Designing a minibinder against a bacterial DUF488 domain-containing protein

The target is a bacterial DUF488 domain-containing protein: MRKIVTIGVYGFDAESFLQRLRAAKVGLLLDIRRRRGVRGAEYAWANSLRLQAALEQAGIGYEHHLELAPTVEMLHLQHAEDDRSGVGKRSRRVLDGEYVRRYTGEILDRTDLTPVVSGSGVTALLCVERDPEACHRSLIAQRLAERHYLRIEHLLPD

The starting binder is: QRNYTAEELLEKMAHYAALYFRLKAQLKKSKESYERDDLEDQMIEAKSLYDGYKMMYKAKIAAQ

Predicted complex (target, then binder):
Amino acid sequence: MRKIVTIGVYGFDAESFLQRLRAAKVGLLLDIRRRRGVRGAEYAWANSLRLQAALEQAGIGYEHHLELAPTVEMLHLQHAEDDRSGVGKRSRRVLDGEYVRRYTGEILDRTDLTPVVSGSGVTALLCVERDPEACHRSLIAQRLAERHYLRIEHLLPD
Amino acid sequence: QRNYTAEELLEKMAHYAALYFRLKAQLKKSKESYERDDLEDQMIEAKSLYDGYKMMYKAKIAAQ
């Protein structure tokens, strides 16, 4: 059975992030972030060039798939909901309903997901949020589970 | 691993430094909270790229 995993940034440090990828036997990480910089010195390891170097040393492939990232407009919708709910990106637990509808219709329904499922090893989908339900990675995972014979696993920090 | 020349690394650094300051100027003029949030994220990304290429440049010069 083919296996797709998801992983975030928040709650990991560089070592625990790589250990979790190794434990899941990840061979390819697909970065699905629109912005590949993470706020806070404690998360600088997840910034584009540093993350790529660490993955290379671990023998894990890296690809940036901007076509799977939310649009700026979708990010603005979620920002407005976060403000209304009194949360930020680090504490969000659920995506806004309008964000979900737009991401599904504008990205998932229109994007060829073959690159995600075509590899022979375990592929990871990377975004930032701790909880998969706060991130578009969960929407991709759900679509893949509905259309393919795949095992989906959400990798979480401690 | 990328194998950039020292000149290529300086060009990358200049590019992302210029981008960072253009974004900073845009942030100063921006009033909408979502636009400001996105500009800050773009600035973090630009600075991280600048810092990464700077580290590569320092390593390349030290090896000469």

Every structure and outcome here is a computational prediction, and nothing has been measured in a lab.

The first design changes binder Asp38 to Glu, Asp41 to Pro and Tyr53 to Arg. The aspartates form salt bridges with target Arg35 and Arg39, respectively, and the tyrosine rests on target Leu49. The variant is predicted to bind far more loosely, with no reliable pose. Proline probably disrupts the binder's second helix, which holds all three positions, but its effect is not isolated.

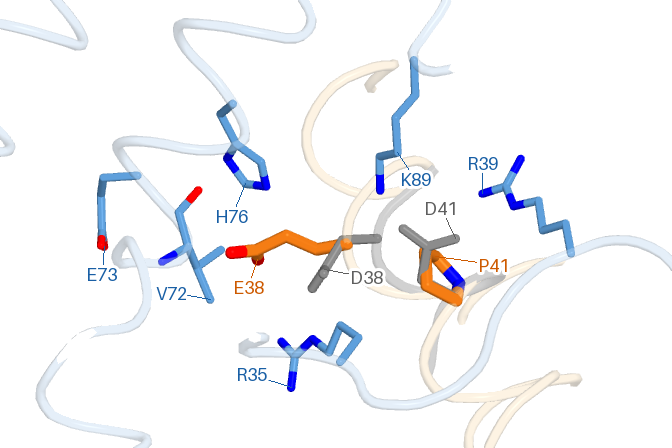
Asp38 to Glu and Asp41 to Pro on the earlier pose, with old side chains gray, new ones orange and target residues, including Arg35 and Arg39, blue. In every panel, a dashed line is a polar contact in that particular model; the text goes by what most predictions agree on, which may be fewer bonds.

Next come Gln1 to Met, Lys47 to Gln and Asp51 to Glu. Gln1 grazes target Glu56, while the other two make no lasting contact. In the model, this performs on par with the starting design. Met1 reaches target Gln52, Ala53 and Glu56, but the added contact brings no evident benefit.

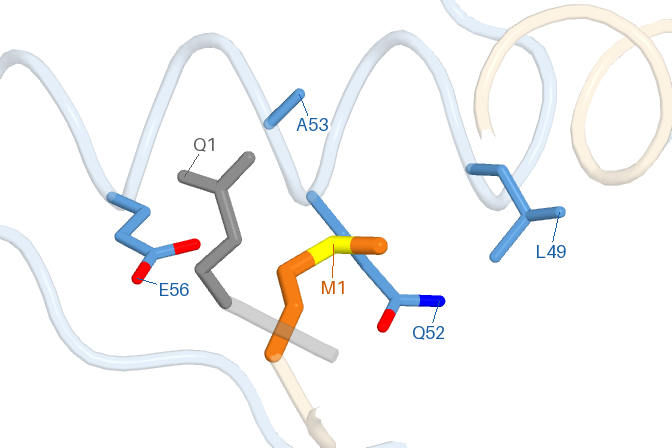
Gln1 to Met beside target Gln52, Ala53 and Glu56.

Binder Leu49 lies against the target's own Leu49. If Leu49 to Asp were made alone, binding would probably be about the same. The aspartate only brushes target Ser48 and Leu49, suggesting that the starting design can spare this hydrophobic contact.

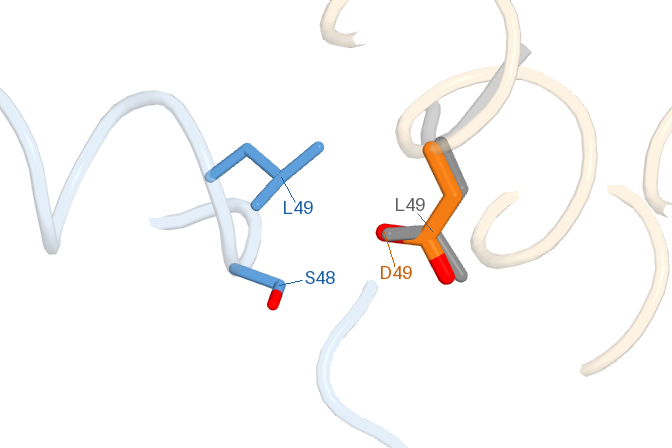
Binder Leu49 to Asp beside target Ser48 and Leu49.

Another design combines Tyr34 to Thr, Glu40 to Asp and Gly52 to Trp. Tyr34 sits against target His76 and His79, Glu40 pairs with target Arg39, and Gly52 grazes target Leu49. These substitutions should make predicted binding far weaker, and no dependable pose emerges. Losing the ring, shortening the acid or adding a bulky tryptophan could each be responsible.

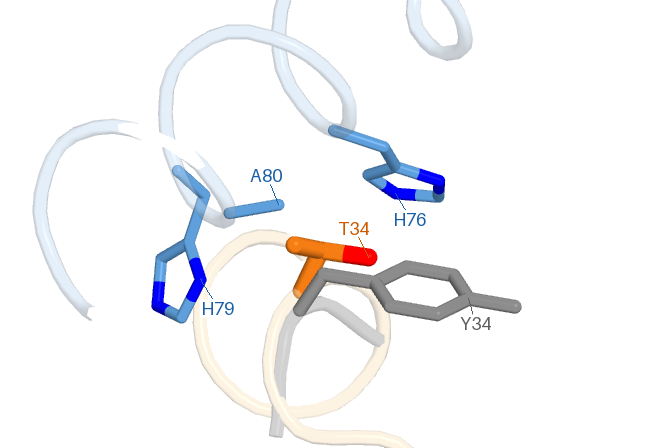
Tyr34 to Thr on the earlier pose, near target His76 and His79.

Now take Gln1 to Leu, Glu40 to Tyr and Asp41 to Asn. Gln1 lies near target Glu56, and both acids form salt bridges with target Arg39. This version is predicted to bind more tightly, so all three are carried forward. Leu1 meets target Gln52 and Ala53, while Tyr40 lies against Arg39 and Asn41 hydrogen bonds to it, although binder Ile44 loses touch with it. Aromatic rings suit arginine's flat, charged end, which may help, but the credit belongs to the group.

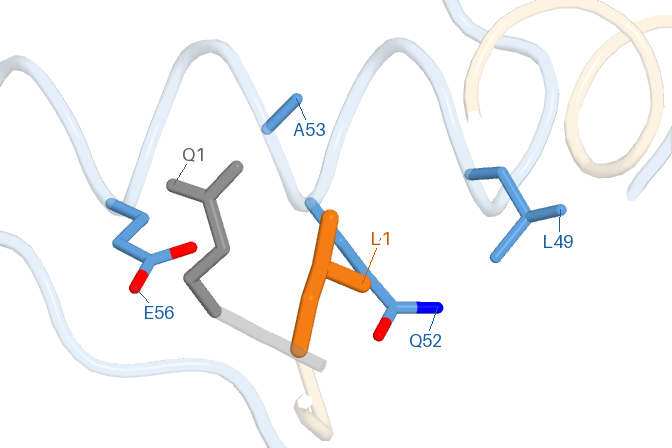
Gln1 to Leu beside target Gln52 and Ala53.

On that background come Leu1 to Glu, Tyr34 to Thr and Ser48 to Leu. Leu1 touches target Gln52 and Ala53, Tyr34 the two target histidines, and Ser48 target Asn47. The modelled variant performs far worse than the best design so far and cannot be placed reliably. Thr34 again accompanies a collapse, hinting that the ring matters.

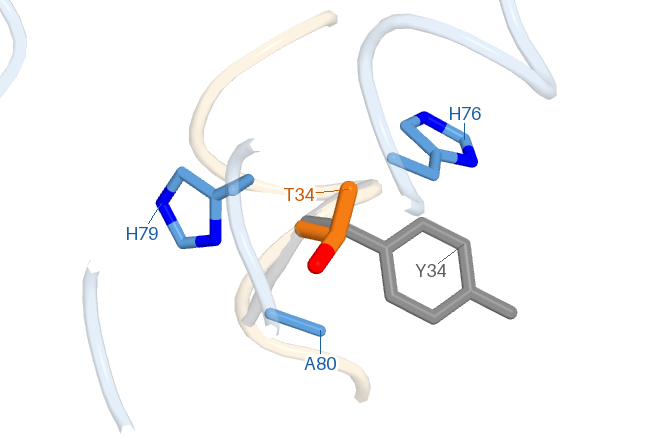
Tyr34 to Thr on the earlier pose, with target His76, His79 and Ala80.

Leu1 to His, Asn41 to Thr and Leu49 to Phe alter the binder's contacts with target Gln52 and Ala53, Arg35 and Arg39, and Leu49, respectively. With these made, predicted binding is essentially unchanged. Phe49 reaches target Arg36, Ser48 and Leu49, but His1 has no steady partner, and positions 37 and 41 lose hydrogen bonds to Arg39. Gains and losses may cancel.

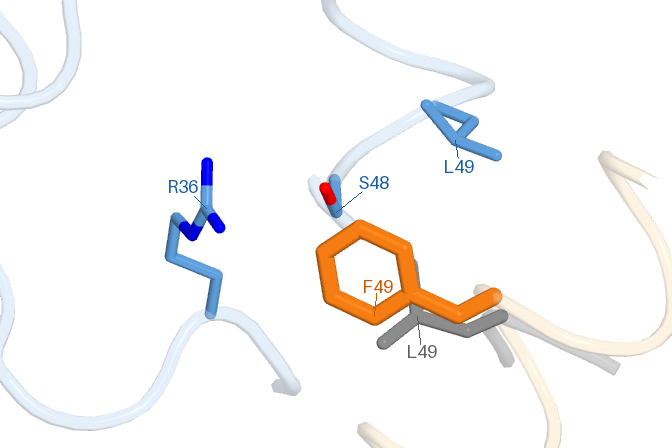
Binder Leu49 to Phe beside target Arg36, Ser48 and Leu49.

The next design has Leu1 to Met, Tyr34 to Ala and Glu45 to Gln. Leu1 and Tyr34 have the same partners as before, and Glu45 holds target Arg36 through a salt bridge and a hydrogen bond to its backbone. Adding these is expected to weaken binding greatly, leaving no trustworthy pose. Removing the ring and neutralizing the acid are both plausible causes.

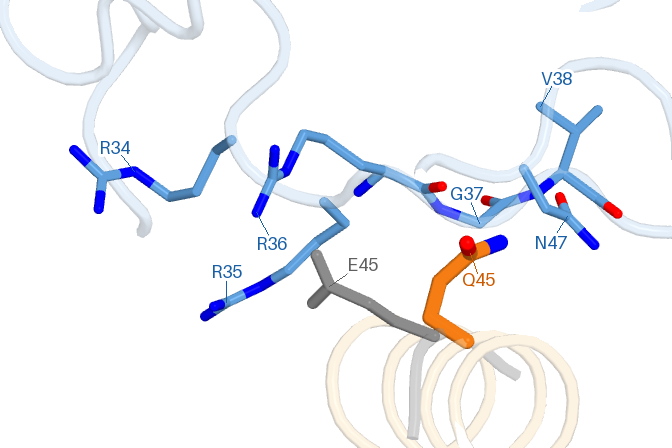
Glu45 to Gln on the earlier pose, near target Arg35 and Arg36.

Leu1 to Met also appears with Ser48 to Ala and Leu49 to Ala, replacing binder residues that touch target Gln52, Ala53, Asn47 and Leu49. This combination is predicted to bind more loosely. Met1 still meets Gln52 and Ala48 still meets Asn47, but Ala49 hardly reaches target Leu49, so reduced packing may contribute.

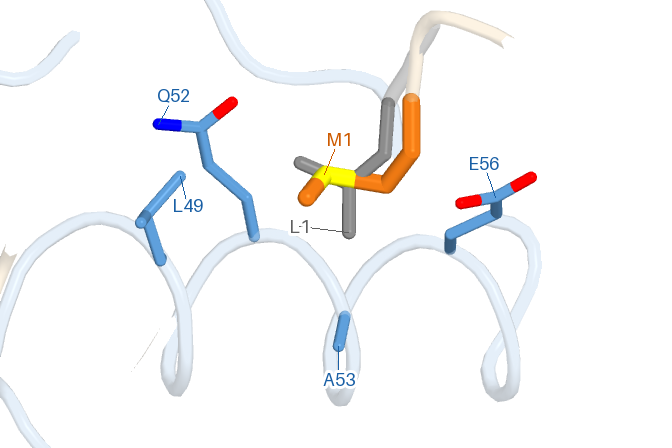
Leu1 to Met beside target Gln52 and Glu56.

Then come Leu1 to Ala, Tyr40 to Phe and Leu49 to Met, at positions contacting target Gln52 and Ala53, Arg39, and Leu49. The computed result is worse than the best design so far. Phe40 and Met49 keep their partners, while Ala1 only skims target Glu56. His1 also gave up the leucine's contacts without a net penalty, so the cause is unclear.

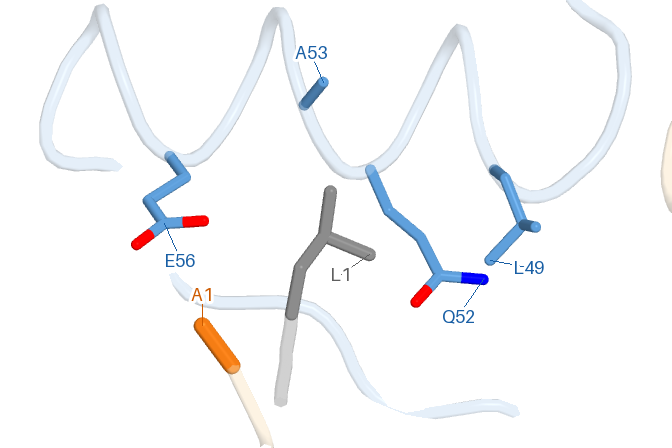
Leu1 to Ala near target Gln52, Ala53 and Glu56.

Leu49 to Asp is now tried on the updated binder, again replacing the leucine that meets target Leu49. Here, predicted binding is compromised. The aspartate only grazes target Ser48 and Leu49, and binder Asp37 loses contact with target His79. The same substitution was neutral earlier, so its cost seems to depend on the rest of the binder.

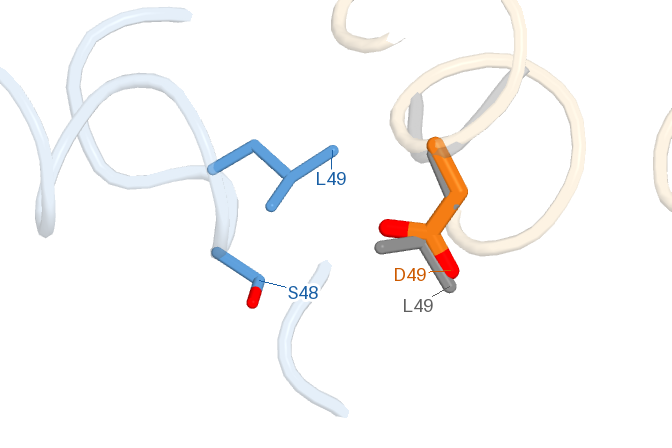
Binder Leu49 to Asp with target Ser48 and Leu49.

Tyr34 to Phe removes just the hydroxyl from the ring lying on target His76 and His79. It is expected to tighten binding, and it is kept. Phe34 retains both histidines and adds target Val72 and Leu75, while binder Glu32 gains a hydrogen bond to His76. The less polar ring probably settles more comfortably against this hydrophobic part of the target helix.

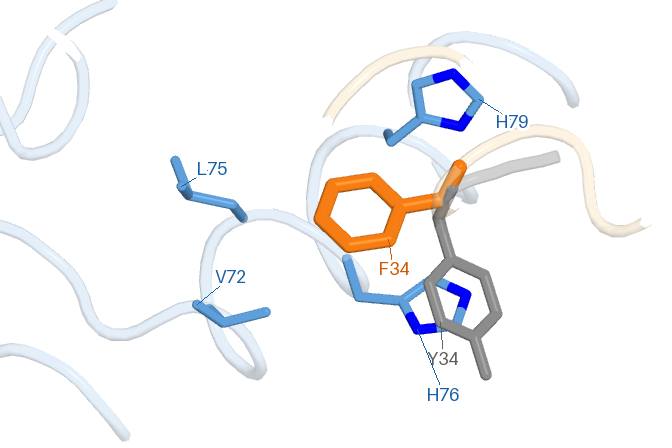
Tyr34 to Phe among target Val72, Leu75, His76 and His79.

Lys58 to Asn changes a helix residue with no stable target contact. The variant is predicted to bind much like the best design so far and is not kept. Asn58 has no partner either, which probably explains the indifference.

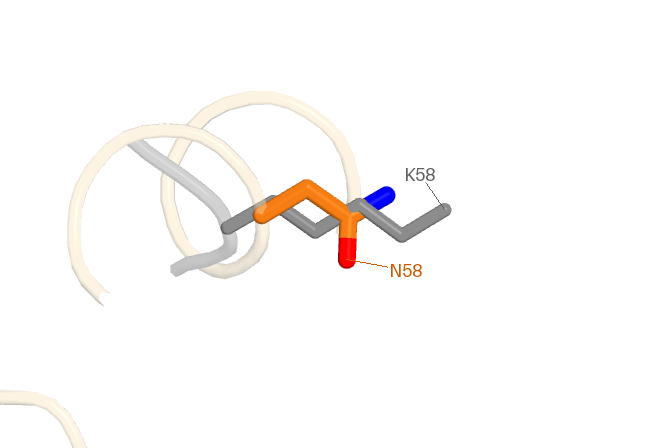
Lys58 to Asn, with no target residue close enough to draw.

Consider Asn41 to Asp, Leu49 to Asp and Gly52 to Phe. Asn41 touches target Arg35 and Arg39, while binder Leu49 rests on target Leu49 and Gly52 skims it. The modelled variant performs better, and all three are carried forward. Asp41 restores the salt bridge to Arg39, and Phe52 covers target Leu49, Arg50 and Ala53. Asp49 now hydrogen bonds to target Ser48 and the backbone of target Leu49, and binder Asp37 to target His79. Possibly the new ring takes over the hydrophobic job and frees position 49 for polar bonds, though no substitution is isolated.

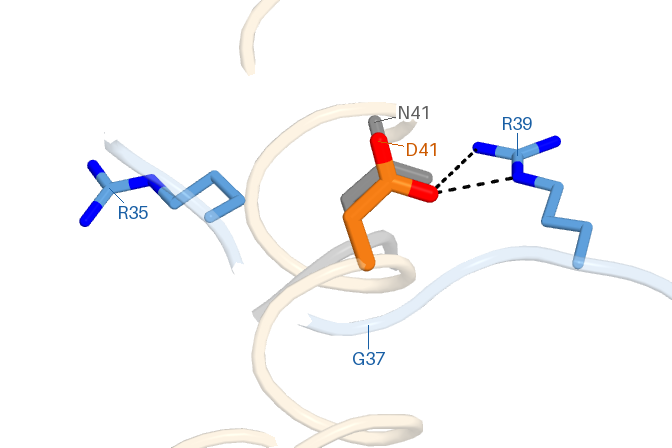
Asn41 to Asp beside target Arg35, Gly37 and Arg39.

Leu1 to Phe, Ser33 to Ala and Ile44 to Trp follow. Leu1 now contacts target Ala53 and Glu56, Ser33 brushes target His79 and Asp83, and Ile44 sits on target Gly37. If these were made, modelled binding would suffer. Trp44 spreads along target Gly37 to Gly40 and Phe1 broadens its contacts, but the new hydrogen bonds of Asp49 and Asp37 disappear. The extra bulk may nudge the helix out of position.

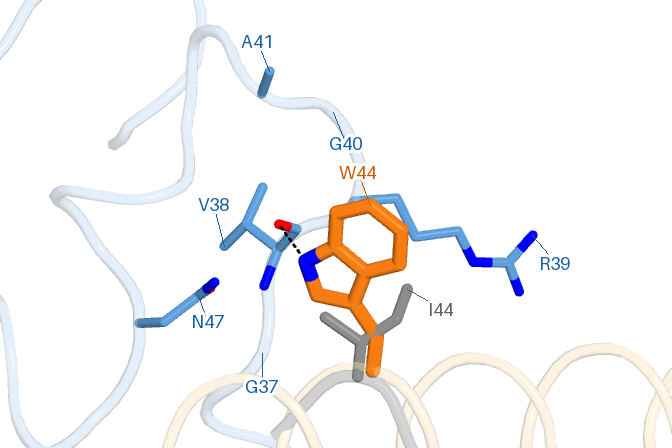
Ile44 to Trp beside target Gly37, Val38, Arg39 and Gly40.

Another design combines Leu1 to Met, Phe34 to Leu and Phe52 to Val. Leu1 meets target Ala53 and Glu56, and the rings cover the patches around target Leu75 and Leu49. These substitutions should make predicted binding far weaker. Met1 keeps the same contacts, but Leu34 loses target Val72 and Leu75, Val52 loses Ala53, and the hydrogen bonds to both target histidines vanish. Smaller hydrophobic side chains apparently cannot replace one or both rings.

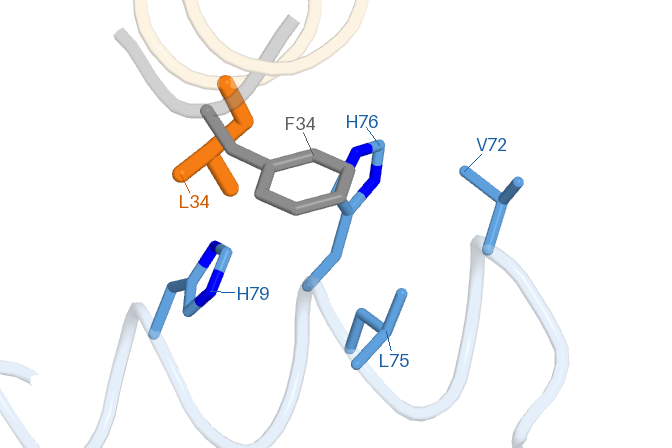
Phe34 to Leu among target Val72, Leu75, His76 and His79.

Gln42 to Glu puts a charge on a binder residue resting against target Arg35. The variant is predicted to bind more loosely. Glu42 does form a salt bridge with Arg35, but Asp49 loses its hydrogen bond to the target backbone. Crowding another acid among binder Asp38, Asp41 and Glu45 may cost more than the new pair returns.

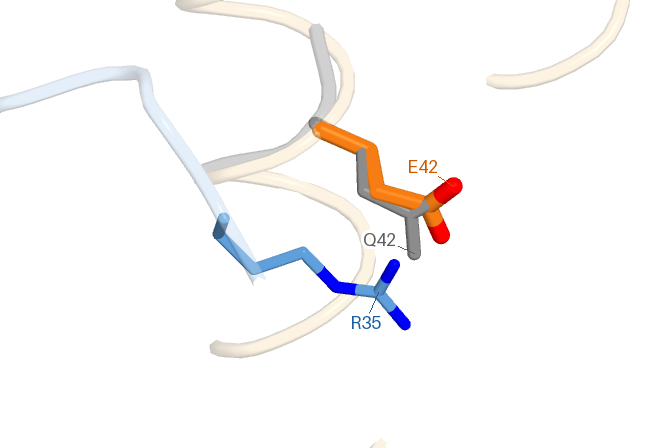
Gln42 to Glu beside target Arg35.

The best design overall carries Gln1 to Leu, Tyr34 to Phe, Glu40 to Tyr, Leu49 to Asp and Gly52 to Phe, with position 41 back at Asp. It is predicted to bind far better than the start, with a confidently modelled interface.

Its sequence is: LRNYTAEELLEKMAHYAALYFRLKAQLKKSKESFERDDLYDQMIEAKSDYDFYKMMYKAKIAAQ

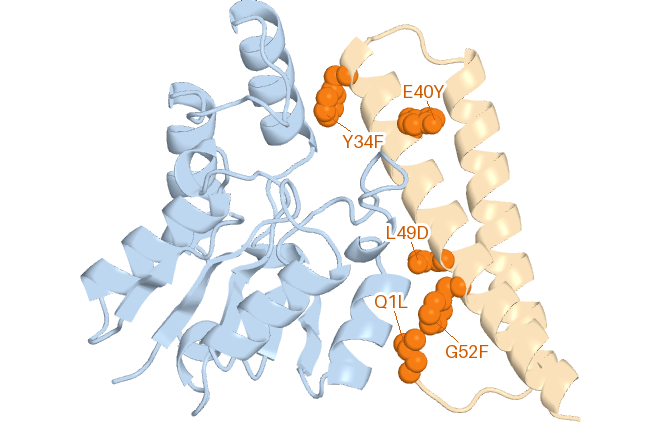
The final complex, with the target pale blue, the binder pale orange and side chains that differ from the start as orange spheres.

The predictions favor a binder helix with an aromatic ring near each end of its contact face: Phe34 against target Val72, Leu75, His76 and His79, and Phe52 against target Leu49, Arg50 and Ala53. Only the Phe34 gain is isolated. Between them, binder Asp37, Asp38, Asp41 and Glu45 pair with the target loop's Arg35, Arg36 and Arg39, supported by Tyr40, Ile44 and a neutral Gln42. Asp49 is favored only in the design that also brings Phe52 and Asp41. The predictions argue against another acid at 42 and, less directly, against losing the ring at 34 or 52, putting proline in the helix, or adding bulk at 1 and 44 together.